Designing an antibody Fv against anti-sigma F factor antagonist

The target is the anti-sigma F factor antagonist from Bacillota: MGEIVKVKDDMLKINLKGEIDHHIASIIKDEIDRYIEKHKIKNILFNFKDVSFMDSSGVGMIIGRYKKLQKTGGKIGVIYLTPQVKKIFDISGLLNIVNCFRDEREAIEKL

The starting Fv, with its heavy chain (HC) and light chain (LC) each numbered sequentially, is: VH: QVQLVQSGAEVKKPGASVKVSCKAFGYTFTIGAIHWVRQAPGQGLEWVGWILPLADLTNYAQKFQGRVTMTRDTSISTAYMELSRLRSDDTAVYYCARPGEGASGLAIWGQGTMVTVSS VL: DIQMTQSPSSVSASVGDRVTIACRASESYYEQLNWYQQRPGKAPQLLIYAISNLLSGVPSRFSGSGSGTDFTLTINSLQPEDFATYYCQQSKPPTTTFGGGTKLEIK

The two are predicted to dock like this:
Amino acid sequence: MGEIVKVKDDMLKINLKGEIDHHIASIIKDEIDRYIEKHKIKNILFNFKDVSFMDSSGVGMIIGRYKKLQKTGGKIGVIYLTPQVKKIFDISGLLNIVNCFRDEREAIEKL
Amino acid sequence: QVQLVQSGAEVKKPGASVKVSCKAFGYTFTIGAIHWVRQAPGQGLEWVGWILPLADLTNYAQKFQGRVTMTRDTSISTAYMELSRLRSDDTAVYYCARPGEGASGLAIWGQGTMVTVSS
Amino acid sequence: DIQMTQSPSSVSASVGDRVTIACRASESYYEQLNWYQQRPGKAPQLLIYAISNLLSGVPSRFSGSGSGTDFTLTINSLQPEDFATYYCQQSKPPTTTFGGGTKLEIK
């Protein structure tokens, strides 16, 4: 599991790491939800640079955060999808709900 | 093979509703989004909205908000689009479509359902 | 929502000609611009996804290019089967937008 960093007053950056399985997805979900509750987070940016794999539990984790952020008009961004993870995004329908960016600077500026 | 098969043509009067079905074959129905796109005679393509069946999430084009409802029945791998308070300018072919393998574009289209609204 | 403007709305050309069709987006988004061909009475068919990637089975005379807000579809050495209507399309979550279309007619 990777690092969680607050960027600006209302954006949470999640530096994901390794394989996102059921166990890791549950931990990430709980940490994000804690931050949202305490800090009025509006937007979430997932960094996939160091992610080698993600299963359906990772997909569910992202969808669940999308539903939660919709209540306040918040958005989800993603950067640095690896080839394997990109296939999961293509198939799962996540590209209908997450915004893609070329790098962190663009994501922070335009998300 | 991945395939989308739609229900047959409909003739409706103004003020009625229509519900078009789109049955999916050859993939796990709950994975991925189903889009609805319409085309009036002699006109261009117009996006109506999408449904993400697993999460029961929808998003509709603004002009259809309040008149369109997209649903699904996962037990029969079928998506639905219902359009209410029909008027003559709703006459169109209605397509369901989805992305294909590895592509962001809509690679897989149903055959289309002609909906005619006339008095 | 992103607005998509296609030009020209129609073009007349002869077999063997080179044709270009333009698509302009009202704002830039992460290169998710697609091109479709629609023959009369048929469902649209995806030709090109993500600006320049040909779908399997699409002839190499088709090409896509562009960046930012300006995109083109090019058909080299036009064939009789290429007379159809062409649409661009961009997806910026949560919405999807098609261009108005370009009808390619035989001269």

All structures and outcomes here are computed predictions, and none has been checked by experiment.

What happens when the starting design, the first parent, takes HC proline 99 to arginine and LC proline 94 to glycine? HC Pro99 has no consistent target contact, and LC Pro94 only grazes target Tyr66 and Asn96. The result is a large predicted loss. HC Arg99 forms a salt bridge with target Asp90 and rests on Leu95, while LC Gly94 makes a backbone hydrogen bond with target Asn96. However, HC Gly32 and Ala55 lose their hydrogen bonds to target Ser92 and Lys67, so the new contacts may come at the expense of the wider fit.

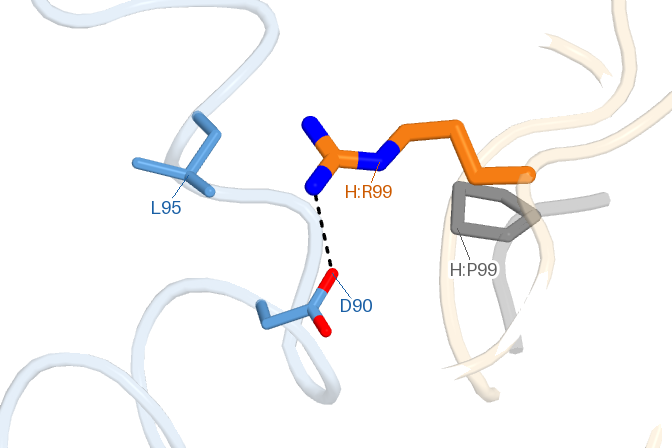
HC proline 99 to arginine, with the old side chain gray, the new one orange, and target Asp90 and Leu95 blue. Only one of the repeated predictions is pictured each time, with dashes for its possible hydrogen bonds; the text goes by what most predictions agree on, which may be fewer bonds.

How does a design fare with HC isoleucine 31 to tryptophan and HC leucine 57 to glutamate? The isoleucine lies against target Ile91, and the leucine against target Tyr66 and Lys67. The pair is predicted to weaken binding. HC Trp31 spreads over target Ser56, Val59, Ile88, Ile91 and Ser92, and HC Glu57 keeps the leucine's partners. Partly burying a charge may cost more than the ring earns, but neither swap is tested alone.

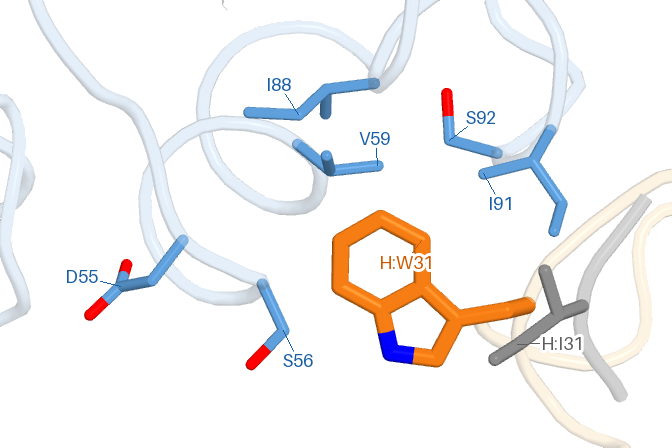
HC isoleucine 31 to tryptophan, with target Asp55, Ser56, Val59, Ile88, Ile91 and Ser92.

What follows from HC arginine 98 to serine with LC proline 94 to leucine? The arginine brushes target Ile91, as the proline does target Tyr66 and Asn96. This design is a predicted loss. HC Ser98 has no lasting contact, and LC Leu94 bonds backbone to backbone with target Asn96. LC Pro93 trades target Asn96 for Asn99, and HC Gly32 loses its bond to target Ser92. Either swap could be unsettling the loops.

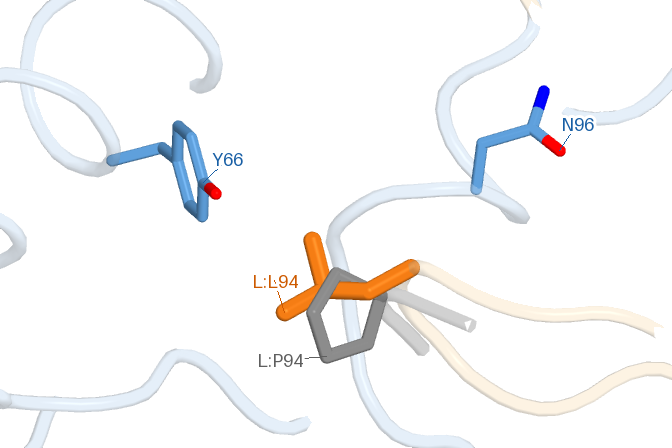
LC proline 94 to leucine, beside target Tyr66 and Asn96.

What does LC proline 94 to leucine do alone, given the proline's light contact with target Tyr66 and Asn96? It is predicted to weaken binding. The backbone bond to target Asn96 forms again, and LC Pro93 again leaves that residue for Asn99. Leucine has a backbone NH to donate, which proline lacks, but proline's ring probably matters more by holding the loop in shape.

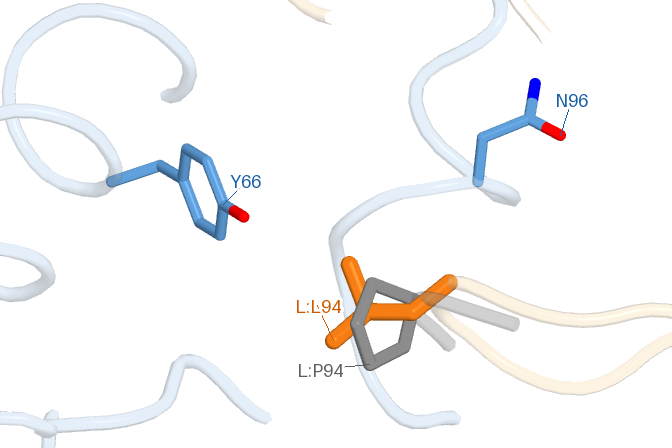
LC proline 94 to leucine, with target Tyr66 and Asn96 drawn.

What is the effect of HC threonine 28 to asparagine with HC glycine 32 to serine? The threonine has no regular target partner, while the glycine shares a backbone hydrogen bond with target Ser92. The design is a predicted gain and becomes the parent, carrying both swaps forward. HC Ser32 bonds to the backbone of target Ile91, as does the backbone of HC Ala33, and HC Leu54 and Ala55 settle onto target Val59 and Ile63. HC Asn28 finds no steady contact, which makes the serine the likelier cause, though the pairing leaves that unproven.

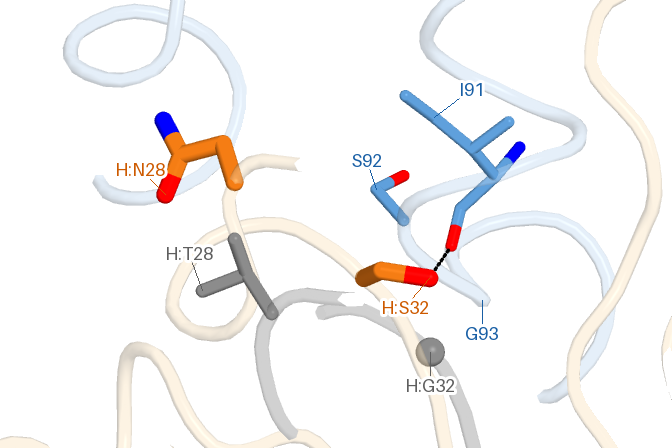
HC glycine 32 to serine and threonine 28 to asparagine, with target Ile91, Ser92 and Gly93.

How does this parent respond to HC proline 99 to arginine and LC proline 94 to glycine? HC Pro99 now sits against target Asp90 and Ile91, while LC Pro94 still skims target Tyr66 and Asn96. The predicted loss is large. The Fv cannot be placed reliably on the target, so there are no new contacts to interpret. Removing both prolines may leave the loops too loose.

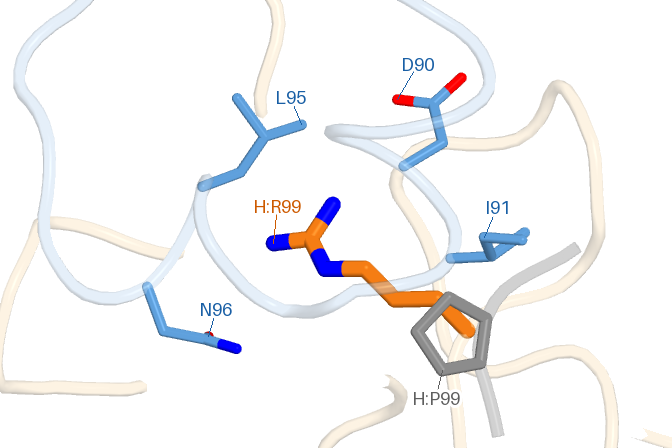
HC proline 99 to arginine, with target Asp90, Ile91, Leu95 and Asn96.

What about HC alanine 103 to valine together with LC proline 94 to glycine? The alanine's backbone bonds to target Asp90, and the proline just reaches target Tyr66 and Asn96. Binding is predicted to weaken greatly. HC Val103 keeps its bond and LC Gly94 adds one to the backbone of target Asn96, but the bonds from HC His35 to target Asn96 and from HC Gly102 to target Asp90 disappear. The swaps seem to disturb both polar sites at once.

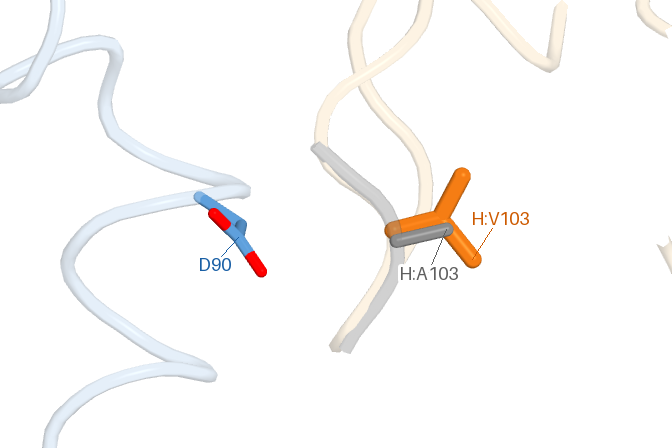
HC alanine 103 to valine, beside target Asp90.

Where do HC leucine 57 to isoleucine and LC proline 94 to alanine lead? The leucine rests on target Tyr66 and Lys67, and the proline lightly meets target Tyr66 and Asn96. They lead to a large predicted loss. No trustworthy binding arrangement emerges, so contacts cannot explain the result or divide it between the swaps.

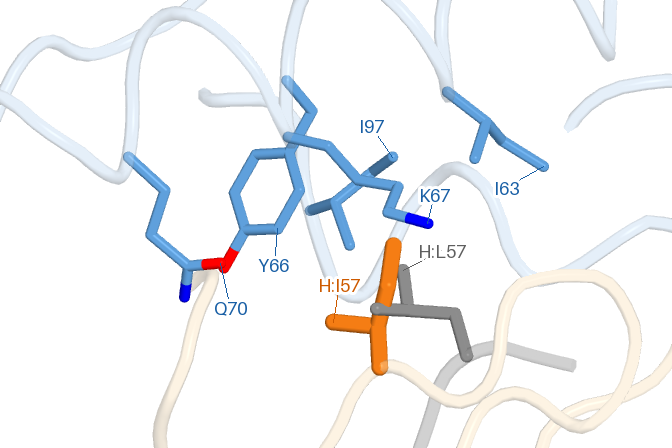
HC leucine 57 to isoleucine, with target Ile63, Tyr66, Lys67, Gln70 and Ile97.

What comes of HC alanine 33 to serine, where the alanine shares a backbone hydrogen bond with target Ile91? The swap is predicted to weaken binding. That bond survives, and the unchanged contacts offer no explanation. One possibility is that the hydroxyl gives up water without enough in return.

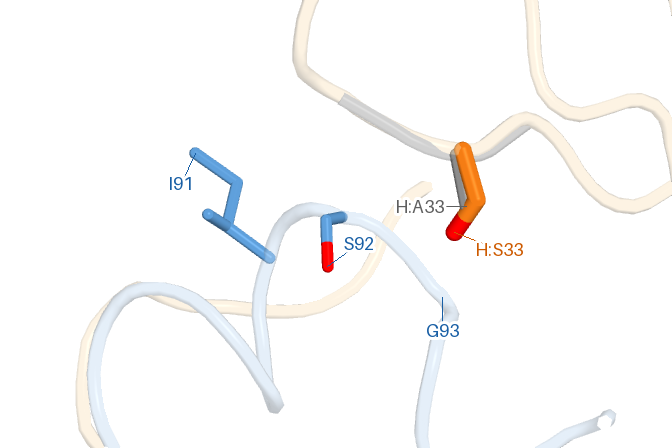
HC alanine 33 to serine, with target Ile91, Ser92 and Gly93.

What comes of HC glutamate 101 to alanine, where the glutamate lies against target Lys87 and Ile91? The swap is predicted to strengthen binding, and this design becomes the parent. The backbones of HC Gly100, Ala101 and Ser104 now bond to target Asp90, and LC Gln32 meets target Leu95. HC Ser32 and Ala103 give up their bonds to target Ile91 and Asp90, respectively. Removing a negative charge probably lets the loop close around the aspartate, whose carboxylate is a good partner for backbone NH groups.

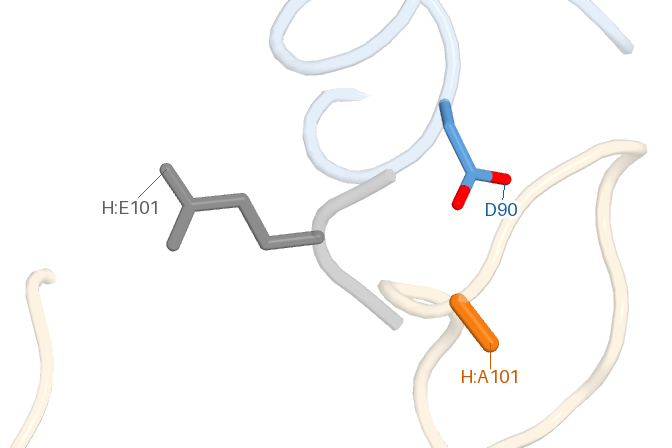
HC glutamate 101 to alanine near target Asp90, with the old binder laid onto the new pose.

How does HC proline 99 to arginine fare alone, replacing a ring that contacts target Asp90 and Ile91? It brings a large predicted loss. The arginine makes a salt bridge with target Asp90 and touches Leu95, but HC Gly100 and Ala101 release that aspartate, and HC Ala33 loses its bond to target Ile91. The salt bridge appears to be a poor substitute for the backbone bonds of a loop shaped by proline.

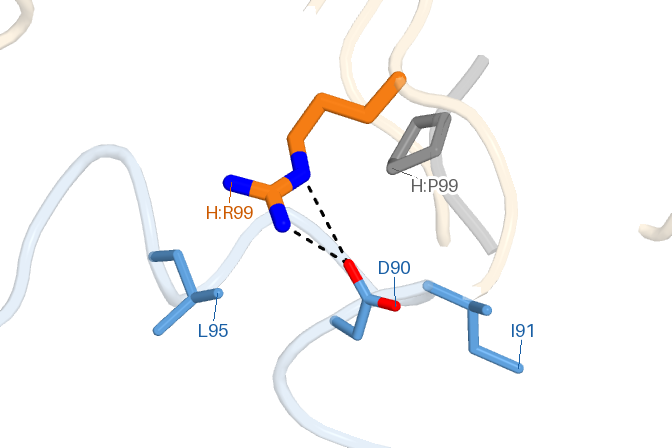
HC proline 99 to arginine, with target Asp90, Ile91 and Leu95.

What does HC alanine 103 to valine do by itself, now that the alanine only brushes target Asp90 and Leu95? The outcome is a predicted loss. The backbone of HC Val103 bonds to target Asp90, while HC Gly100, Ala101 and Ser104 all let go of it. Valine branches close to the backbone and may resist the turn this loop needs.

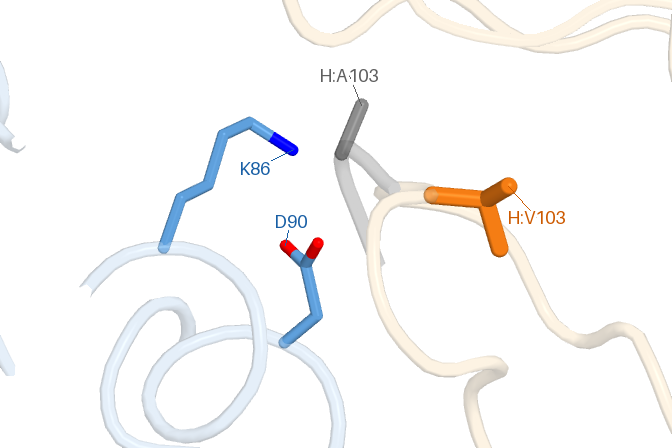
HC alanine 103 to valine near target Lys86 and Asp90, with the old binder overlaid on the new pose.

And what of LC proline 94 to glycine by itself, with the proline still grazing target Tyr66 and Asn96? Binding is predicted to weaken. As with leucine, a backbone bond to target Asn96 appears and LC Pro93 moves its contact from that residue to Asn99. Since a bulky side chain and no side chain give the same pattern, the missing proline ring is the likely cause.

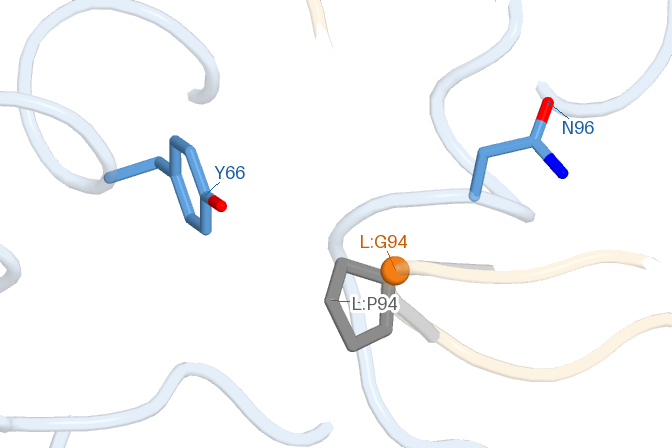
LC proline 94 to glycine, beside target Tyr66 and Asn96.

What results from HC alanine 33 to tryptophan, at a residue whose backbone bonds to that of target Ile91? The swap is predicted to weaken binding sharply. HC Trp33 loses the bond and presses on target Gly93, Asn96 and Ile97, and the Fv shifts. HC Trp50, Leu52 and Leu54 come away from target Asn96, Gly93 and Val59, respectively. There seems to be no room for the ring unless its neighbors move.

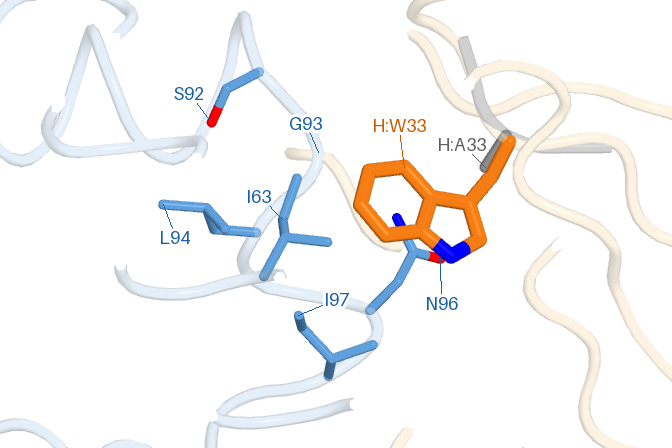
HC alanine 33 to tryptophan with target Ile63, Ser92, Gly93, Leu94, Asn96 and Ile97, the old binder superimposed on the new pose.

How do HC alanine 33 to serine and LC glutamine 32 to arginine fare together? The alanine has its backbone bond to target Ile91, and the glutamine leans on target Leu95. The design is a predicted loss, so the parent stays. HC Ser33 bonds to target Asn96 instead, and LC Arg32 keeps the contact with target Leu95 while bonding to its backbone. Yet HC Pro99 leaves target Ile91, and HC Gly100 and Ala101 lose target Asp90, which probably outweighs the additions.

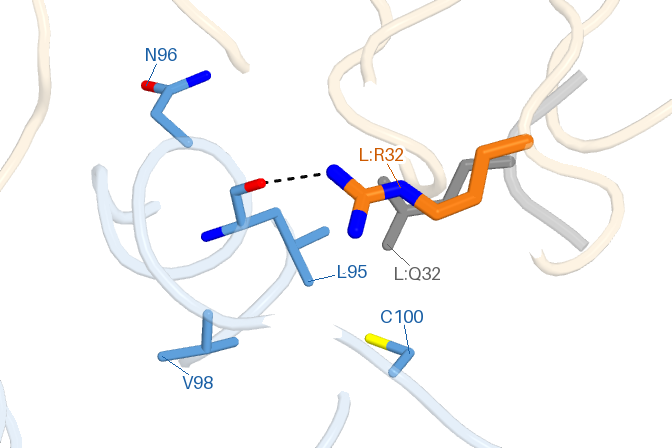
LC glutamine 32 to arginine, with target Leu95, Asn96, Val98 and Cys100.

The best design carries HC threonine 28 to asparagine, HC glycine 32 to serine and HC glutamate 101 to alanine. It shows a large predicted gain over the start, with a confidently modelled interface. Its sequence is: VH: QVQLVQSGAEVKKPGASVKVSCKAFGYNFTISAIHWVRQAPGQGLEWVGWILPLADLTNYAQKFQGRVTMTRDTSISTAYMELSRLRSDDTAVYYCARPGAGASGLAIWGQGTMVTVSS VL: DIQMTQSPSSVSASVGDRVTIACRASESYYEQLNWYQQRPGKAPQLLIYAISNLLSGVPSRFSGSGSGTDFTLTINSLQPEDFATYYCQQSKPPTTTFGGGTKLEIK

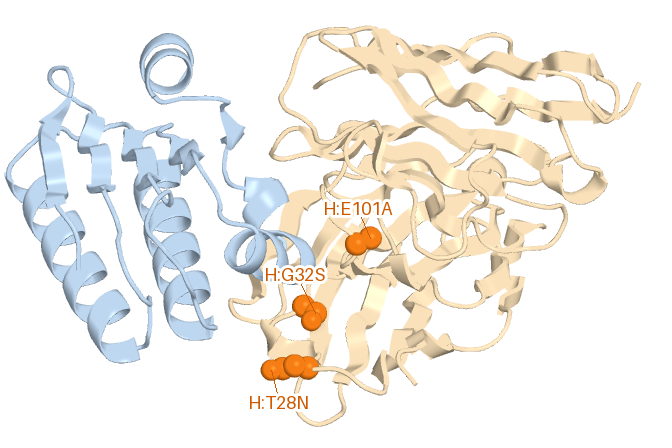
The final complex, with the target pale blue, the binder pale orange and the side chains that differ from the start as orange spheres.

The predictions favor a binder that surrounds target Asp90 with backbone hydrogen bonds from small, uncharged residues, here HC Gly100, Ala101, Gly102 and Ser104. Target Ile91 is held by HC Arg98, Pro99 and the backbone of HC Ala33, whose bond appears when HC Ser32 and Asn28 arrive together. Target Asn96 takes polar partners, HC His35 and LC Ser91. Around these sites, nonpolar and aromatic side chains supply the packing: HC Ile31 on target Ser56 and Ile88, HC Trp50 and LC Pro93 on target Asn96 and Ile97, HC Leu54, Ala55 and Leu57 along the target helix from Val59 to Lys67, and LC Tyr30 on target Cys100 to Arg102.

The predictions also favor keeping proline at HC 99 and LC 94 and alanine at HC 33 and HC 103, and avoiding glutamate at HC 101. They disfavor added bulk, salt bridges or hydrogen bonds that displace the existing contacts with target Asp90, Ile91 and Asn96.